Designing a minibinder for an HD domain-containing protein

The target is an HD domain-containing protein from Micrococcales.

Target sequence: MTSSPLAVAALALATAHELPSVLHHSLRTHGYALLHAERRGLVAGADYDADLLFVACVLHDLGSADAYDGPQRFEVEGADAAADLLSAHGRTPEEADQVWQAIALHTSPGIVERRGAVPLLTRQRILRLLRRTHFVKLREKP

Starting binder sequence: SMSELLKKMKEAIEAFKNGGDKEEIKKKVDELAQQMIQEIMNSDLSPEERKKAAALGVLIATAQMKLNN

A model of the two together, with the target as the first chain:
């Protein structure tokens, strides 16, 4: 886990707005993403930016939070918020788009895996049952 | 505790305003970031602790950006 300004800001945003169960899920998603990167031989700094992966994982369900409820699907609301955070921290549009695609497409199997390392690693496959139950819950907004 | 971390972070901000050693302050801020992350990962935070953690994270990120210039 990185302690860069961007990573710390993403964690603060998630802590402020995500239910505790969602926050813990998001932190586990990042942990599993690192294990999957190792299995695939993908190296942080060479194949993906560690901060972008952390932000994508920790914020991927942000759109389910009451503060981010809006007219778009929750995946897009969270993606827009994460992209705005990256822009505020001086990341390039290309870097922001990696995170945007990871979050916006995280419930779109067959598409998200083709969009680069950060989107690929953000999507979890080994927790399929738990992830399926989680996605249904999030789509049924409170 | 989040209250102790927040207090230490405010002390670090004050030291920076008062012209303290920039590298020593940067090291302290990075330590506080790691401690905050561990507290969040390893604890069930109360609503009050979550508000403090969010405030702490904003302060840390802001200070890190200024100290990295």
């Amino acid at each position: 886990m990185t302690s860069s300004p961007l990573a710390v800001a993403a964690l603060a945003l998630a802590t402020a707005h995500e239910l505790p169960s969602v926050l813990h899920h998001s932190l586990r998603t990042h942990g599993y993403a690192l294990l999957h990167a190792e299995r695939r031989g993908l190296v942080a700094g060479a194949d993906y930016d560690a901060d972008l992966l952390f932000v994508a994982c920790v914020l991927h369900d942000l759109g389910s939070a009451d503060a981010y409820d809006g007219p778009q699907r929750f995946e897009v609301e969270g993606a827009d918020a994460a992209a705005d955070l990256l822009s505020a921290h001086g990341r390039t549009p290309e870097e922001a788009d990696q995170v945007w695609q990871a979050i916006a497409l995280h419930t779109s199997p067959g598409i998200v895996e083709r969009r680069g390392a950060v989107p690929l690693l953000t999507r979890q496959r080994i927790l399929r049952l738990l992830r399926r139950t989680h996605f249904v819950k999030l789509r049924e907004k409170p | 505790s989040m209250s102790e971390l927040l207090k230490k972070m405010k002390e670090a901000i004050e030291a920076f305003k008062n012209g303290g050693d920039k590298e020593e302050i940067k090291k302290k801020v990075d330590e506080l970031a790691q401690q905050m992350i561990q507290e969040i990962m390893n604890s069930d935070l109360s609503p009050e602790e979550r508000k403090k953690a969010a405030a702490l994270g904003v302060l840390i990120a802001t200070a890190q950006m200024k100290l990295n210039n």

Every structure and outcome here is a computer prediction, not a laboratory measurement.

1. The starting design is the current lead, and Met36, in its second helix, only grazes the target's Val8 and Leu11. Claim: the Met36Glu mutant is predicted to bind better than this lead. Agree or disagree?

Result: Disagree; it is predicted to bind far worse, and the mutation is dropped. No reliable binding pose emerges. The likely reason is that glutamate's charge is costly to bury against valine and leucine, which offer it no polar partner.

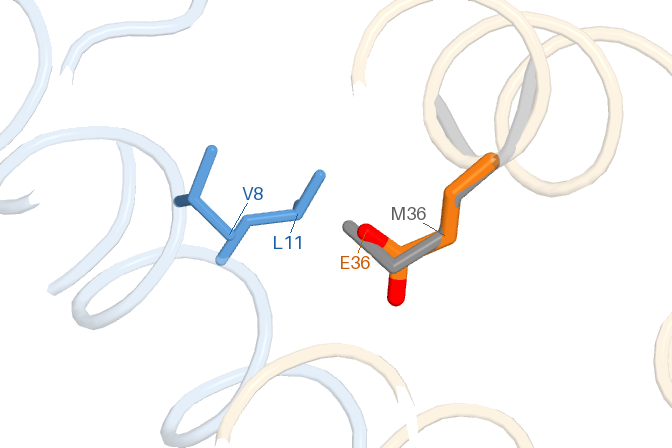
Met36Glu laid onto the earlier design's pose near target Val8 and Leu11, with the old side chain gray, the new one orange and the target's residues blue. In every panel, a dashed line is a polar contact in that particular model; a bond that most other predictions lack is treated as absent in the text.

2. Gln64, in the binder's third helix, hydrogen-bonds to the backbone of target Ser3 and rests against Pro5. Were the binder to carry Gln64Leu, how would it fare relative to the current lead?

Result: Likely on par, so Gln64 stays. Leucine cannot form the hydrogen bond but lies against Ser3 and Pro5. Elsewhere, binder Asp30 gains a hydrogen bond to Ser3, Met36 meets target Leu11 and Ile40 meets target Leu23, while Ile37 loses Ser3. The gains and losses appear to cancel.

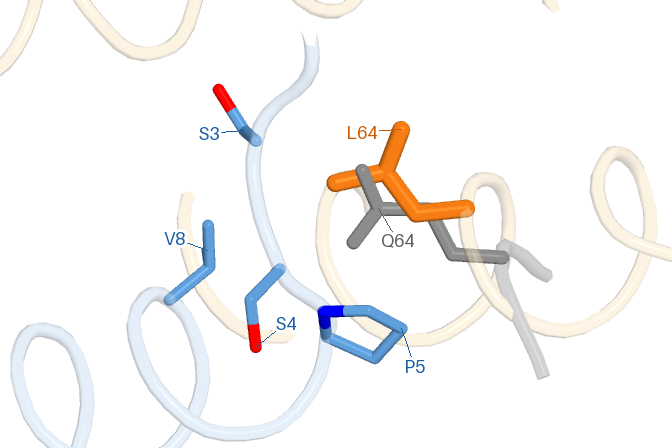
Gln64Leu with target Ser3, Ser4, Pro5 and Val8.

3. Ile37, in the binder's second helix, sits against target Met1, Ser3 and Leu11. Relative to the current lead, is the Ile37Met mutant predicted to be a tighter or a looser binder?

Result: Tighter, by prediction, and it becomes the current lead. Methionine keeps those contacts and also reaches the target's Phe54. Its longer, unbranched side chain probably extends into nonpolar space that isoleucine cannot fill.

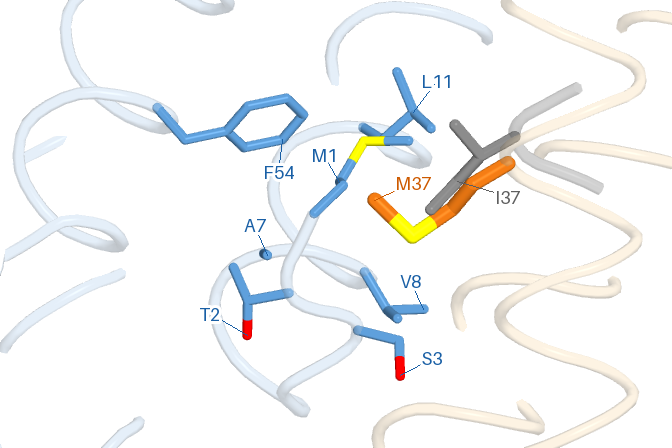
Ile37Met with target residues including Met1, Ser3, Leu11 and Phe54.

4. Met65, in the binder's third helix, lies against target Pro5 and His89. Claim: the Met65Gln mutant is predicted to bind better than the current lead. Agree or disagree?

Result: Disagree; the predictions are about equal, and Met65 is retained. Glutamine keeps Pro5 but loses His89. Binder Arg50 meanwhile trades its packing against target Thr15 for hydrogen bonds to the backbones of Thr15 and Glu18. Either the His89 contact matters little or these changes offset its loss.

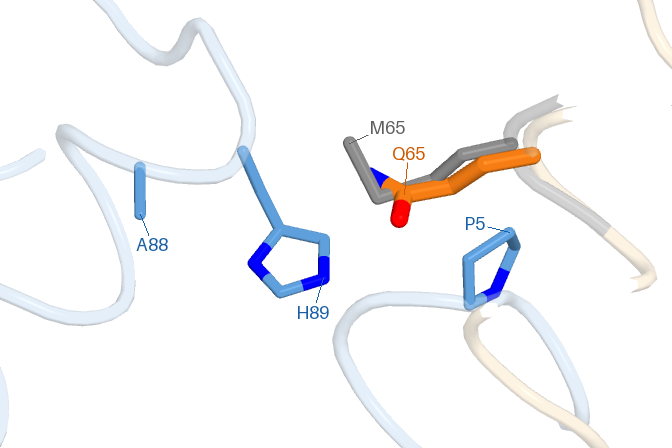
Met65Gln with target Pro5, Ala88 and His89.

5. Ala53, in the binder's third helix, makes only marginal contact with target Thr15. Were the binder to carry Ala53Leu, how would it fare against the target relative to the current lead?

Result: Likely worse, so the mutation is set aside. Leucine, although larger, still only brushes Thr15. It adds no real packing, but the contacts do not explain the decline.

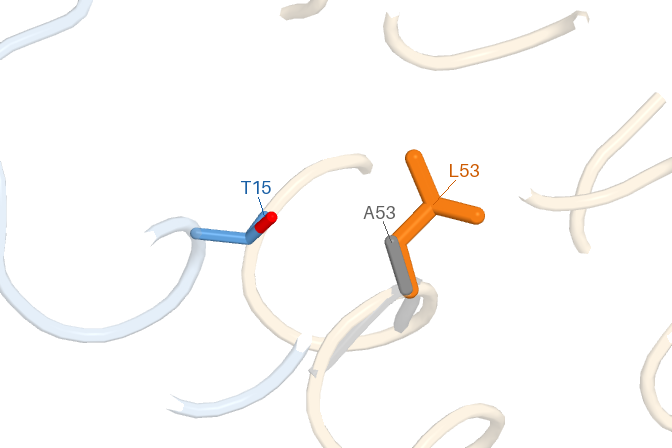
Ala53Leu beside target Thr15.

6. Next along the binder's third helix, Ala54 rests on target Ala16. Relative to the current lead, is the Ala54Phe mutant expected to bind more tightly or more loosely?

Result: More loosely in the prediction, and Ala54 stays. The ring touches target Ala12 and Leu13 as well as Ala16, but binder Met37 loses target Met1, and binder Ala61 loses target Val8. The added bulk may wedge the partners apart, buying local contact at the expense of the wider fit.

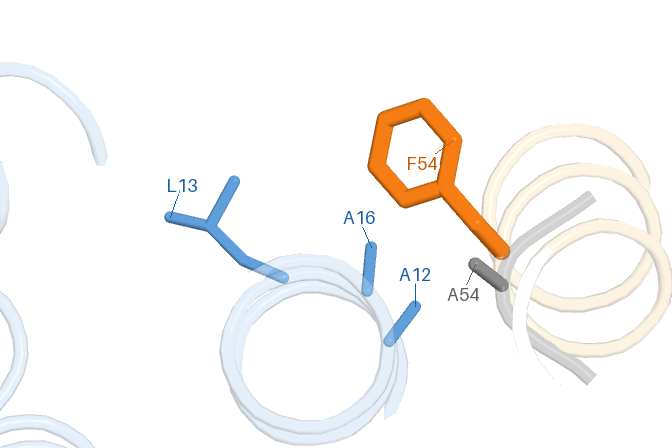
Ala54Phe with target Ala12, Leu13 and Ala16.

7. Asn68, at the end of the binder's third helix, just skims target Pro5. Claim: the Asn68Asp mutant is a better predicted binder than the current lead. Agree or disagree?

Result: Disagree; it is predicted to bind about equally, and the lead is unchanged. Aspartate makes no lasting contact with the target. At this edge of the interface, its charge can presumably remain in water at little cost.

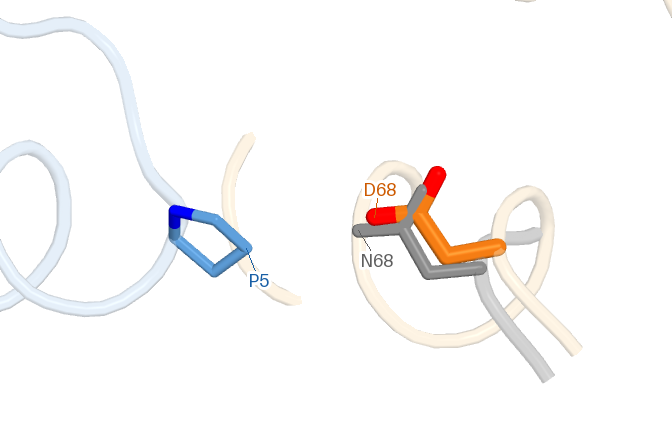
Asn68Asp near target Pro5.

8. Arg50, in the binder's third helix, lies against target Thr15 and Pro20. Were the binder to carry Arg50Val, how would it compare with the current lead?

Result: Likely far worse, so Arg50 is kept. The mutant cannot be placed on the target with confidence. Valine is probably too short to cover the surface that arginine's long side chain reaches, and it also suits helices less well. This mutation cannot separate those effects from the loss of charge.

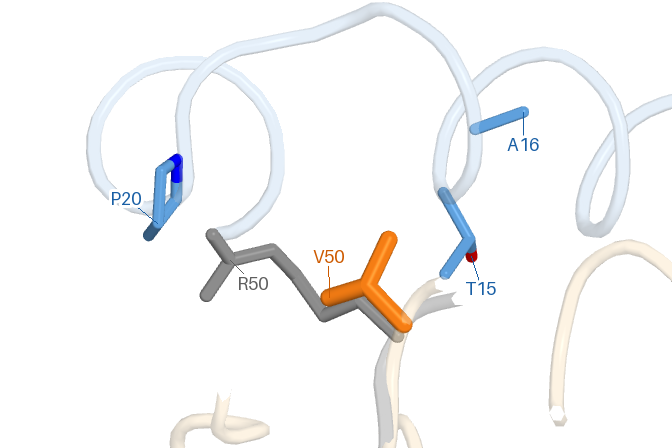
Arg50Val laid onto the earlier design's pose, with target Thr15, Ala16 and Pro20.

9. In the binder's second helix, Met36 lightly brushes target Val8 and Leu11. Relative to the current lead, is the Met36Trp mutant predicted to be a tighter or a looser binder?

Result: Far tighter, as modelled, and it becomes the current lead, carrying Met36Trp + Ile37Met. Tryptophan settles against Val8, Leu11 and Ala12, which share one face of a target helix. Its broad ring probably covers a nonpolar patch that methionine leaves underfilled, a reading that also fits glutamate's poor showing here.

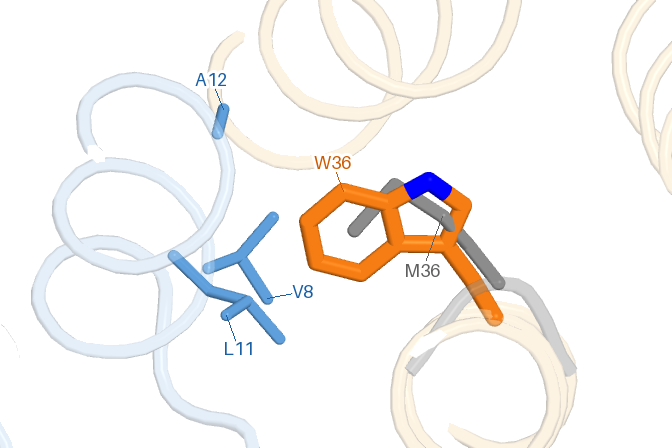
Met36Trp with target Val8, Leu11 and Ala12.

10. Gln34, in the binder's second helix, hydrogen-bonds to target Ser3 in the starting design but only grazes it in the current lead. Claim: the Gln34Ala mutant is predicted to bind better than this lead. Agree or disagree?

Result: Disagree; the two come out about equal, and Gln34 remains. Alanine has similarly faint contact with Ser3. With the hydrogen bond already absent, shortening the side chain seems to give up little.

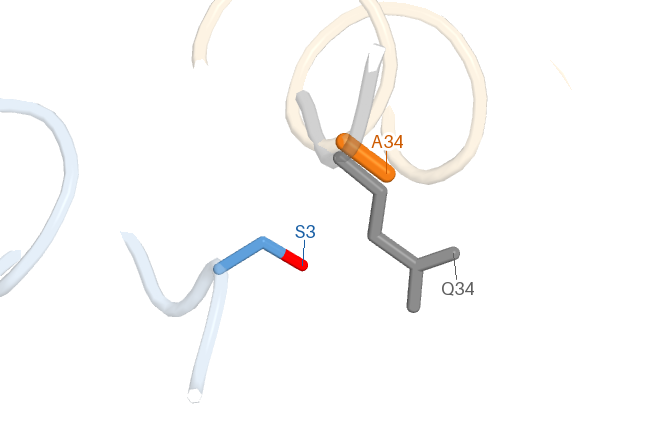
Gln34Ala beside target Ser3.

11. Ala61, in the binder's third helix, nestles against target Pro5, Val8 and Ala9. Were the binder to carry Ala61Trp, how would it fare relative to the current lead?

Result: Likely far worse, and the mutation is discarded. The prediction finds no dependable pose. Alanine's methyl group already meets the target, so there is probably no room for a larger side chain, unlike at binder position 36.

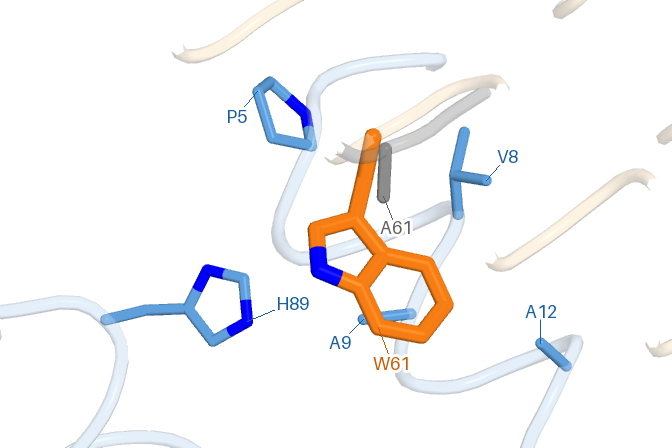
Ala61Trp laid onto the earlier design's pose, with target Pro5, Val8, Ala9, Ala12 and His89.

12. Asn69, in the loop that ends the binder, has no consistent contact with the target. Relative to the current lead, is the Asn69Ser mutant expected to be a tighter or a looser binder?

Result: Neither; predicted affinity roughly matches the lead's, and Asn69 stays. Serine also remains clear of the target, so exchanging these polar residues probably leaves the interface undisturbed.

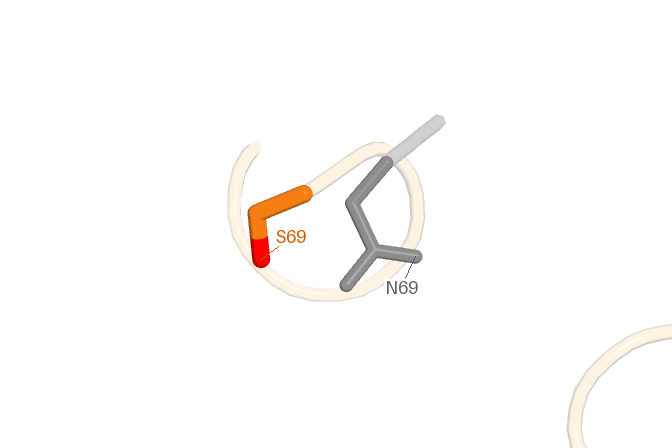
Asn69Ser, with no target residue close enough to be drawn.

13. The binder's Ala61 faces target Pro5, Val8 and Ala9 from the third helix. Claim: the Ala61Met mutant is predicted to bind better than the current lead. Agree or disagree?

Result: Disagree; it is predicted to bind far worse and is not carried forward. The binder adopts a different pose, with Met61 against target Ala7, Val8 and Phe54. Even a flexible side chain seems too large for the original arrangement.

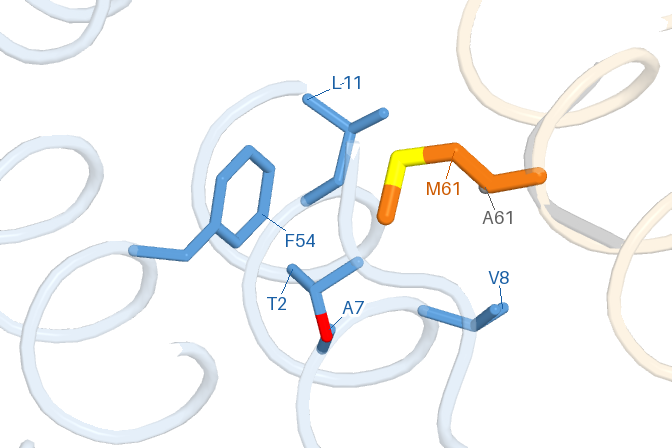
Ala61Met with the old binder laid onto the new pose, showing target Thr2, Ala7, Val8, Leu11 and Phe54.

14. Met41, in the binder's second helix, touches target Met1 and Leu27. Were the binder to carry Met41Phe, how would it fare against the current lead?

Result: Likely on par, so Met41 is retained. Phenylalanine keeps those contacts and adds target Leu11 and Phe54, while binder Gln38 comes to rest on target Met1. There is apparently room for a ring, but the contacts do not explain why it brings no predicted gain.

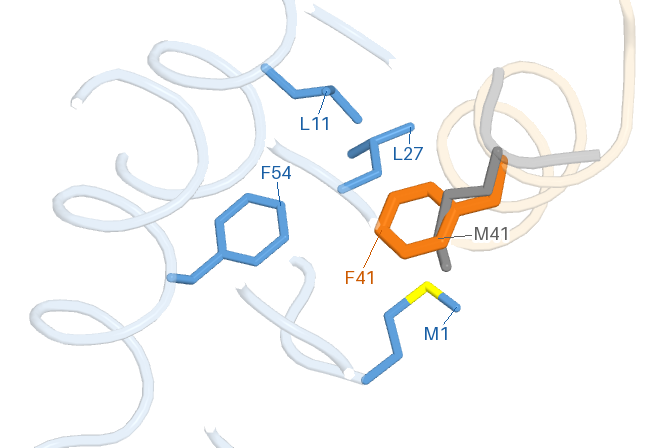
Met41Phe with target Met1, Leu11, Leu27 and Phe54.

15. In the binder's third helix, Ala61 sits against target Pro5, Val8 and Ala9. Relative to the current lead, is the Ala61Phe mutant predicted to bind more tightly or more loosely?

Result: Far more loosely, by prediction, and Ala61 stays. No trustworthy pose is found. Tryptophan, methionine and phenylalanine are all hydrophobic and all fare much worse here, which points to size as the shared problem.

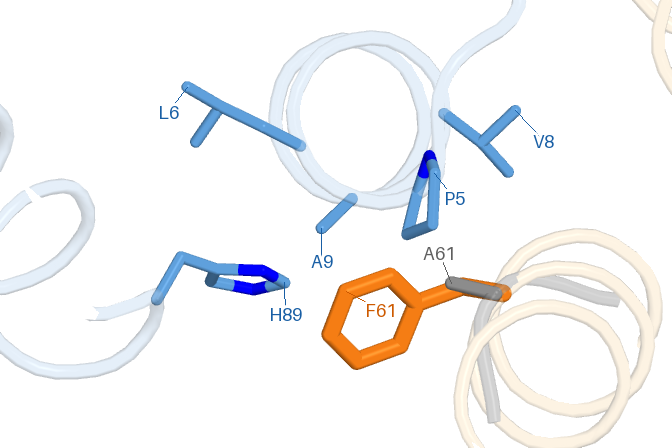
Ala61Phe laid onto the earlier design's pose, with target Pro5, Leu6, Val8, Ala9 and His89.

16. Gly57, in the binder's third helix, makes slight contact with target Val8 and Ala12. Claim: the Gly57Leu mutant is a better predicted binder than the current lead. Agree or disagree?

Result: Disagree; it is predicted to bind far worse, and Gly57 is kept. Leucine lies against target Val8, Leu11 and Ala12, and binder Trp36 loses those very contacts. The two side chains appear to compete for one patch, so glycine's value is probably the room it leaves for tryptophan.

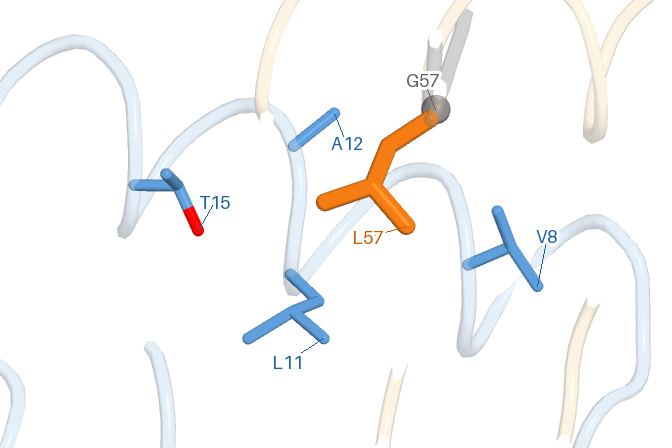
Gly57Leu with target Val8, Leu11, Ala12 and Thr15.

The best design overall carries Met36Trp + Ile37Met. It is predicted to bind far better than the starting design, with a confidently modelled interface.

Final binder sequence: SMSELLKKMKEAIEAFKNGGDKEEIKKKVDELAQQWMQEIMNSDLSPEERKKAAALGVLIATAQMKLNN

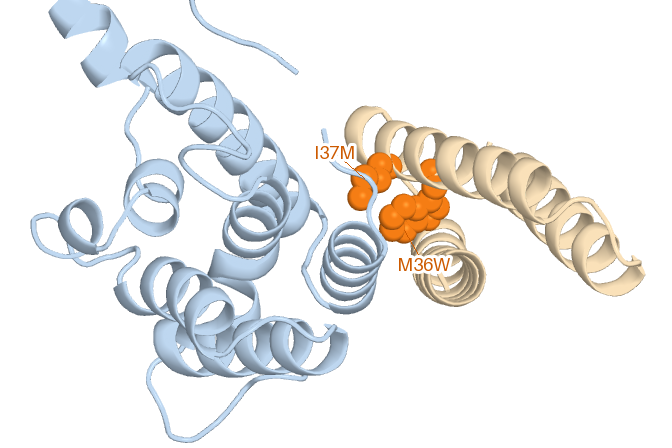
The whole final complex, with the target pale blue, the binder pale orange and the side chains that differ from the start as orange spheres.

For this target, the predictions favor a binder that closely covers the nonpolar helical surface around Val8, Leu11 and Ala12. They favor a large aromatic side chain, tryptophan, at binder position 36, and a long, flexible methionine at 37 that reaches the target's Phe54. Binder Ile40 and Ile60 add packing against target Leu11 and Val8, though neither is tested by mutation. At one end of the site, the long binder Arg50, lying against target Pro20, is strongly preferred to valine.

Where the binder's third helix runs close to the target, the predictions favor small residues: alanine at 53, 54 and 61, and glycine at 57. Binder positions 34, 41, 64, 65, 68 and 69 each tolerate the replacement tried, without a predicted gain. The changes to avoid are a negative charge at 36, a short side chain like valine at 50, and added bulk at the small positions, above all 57 and 61.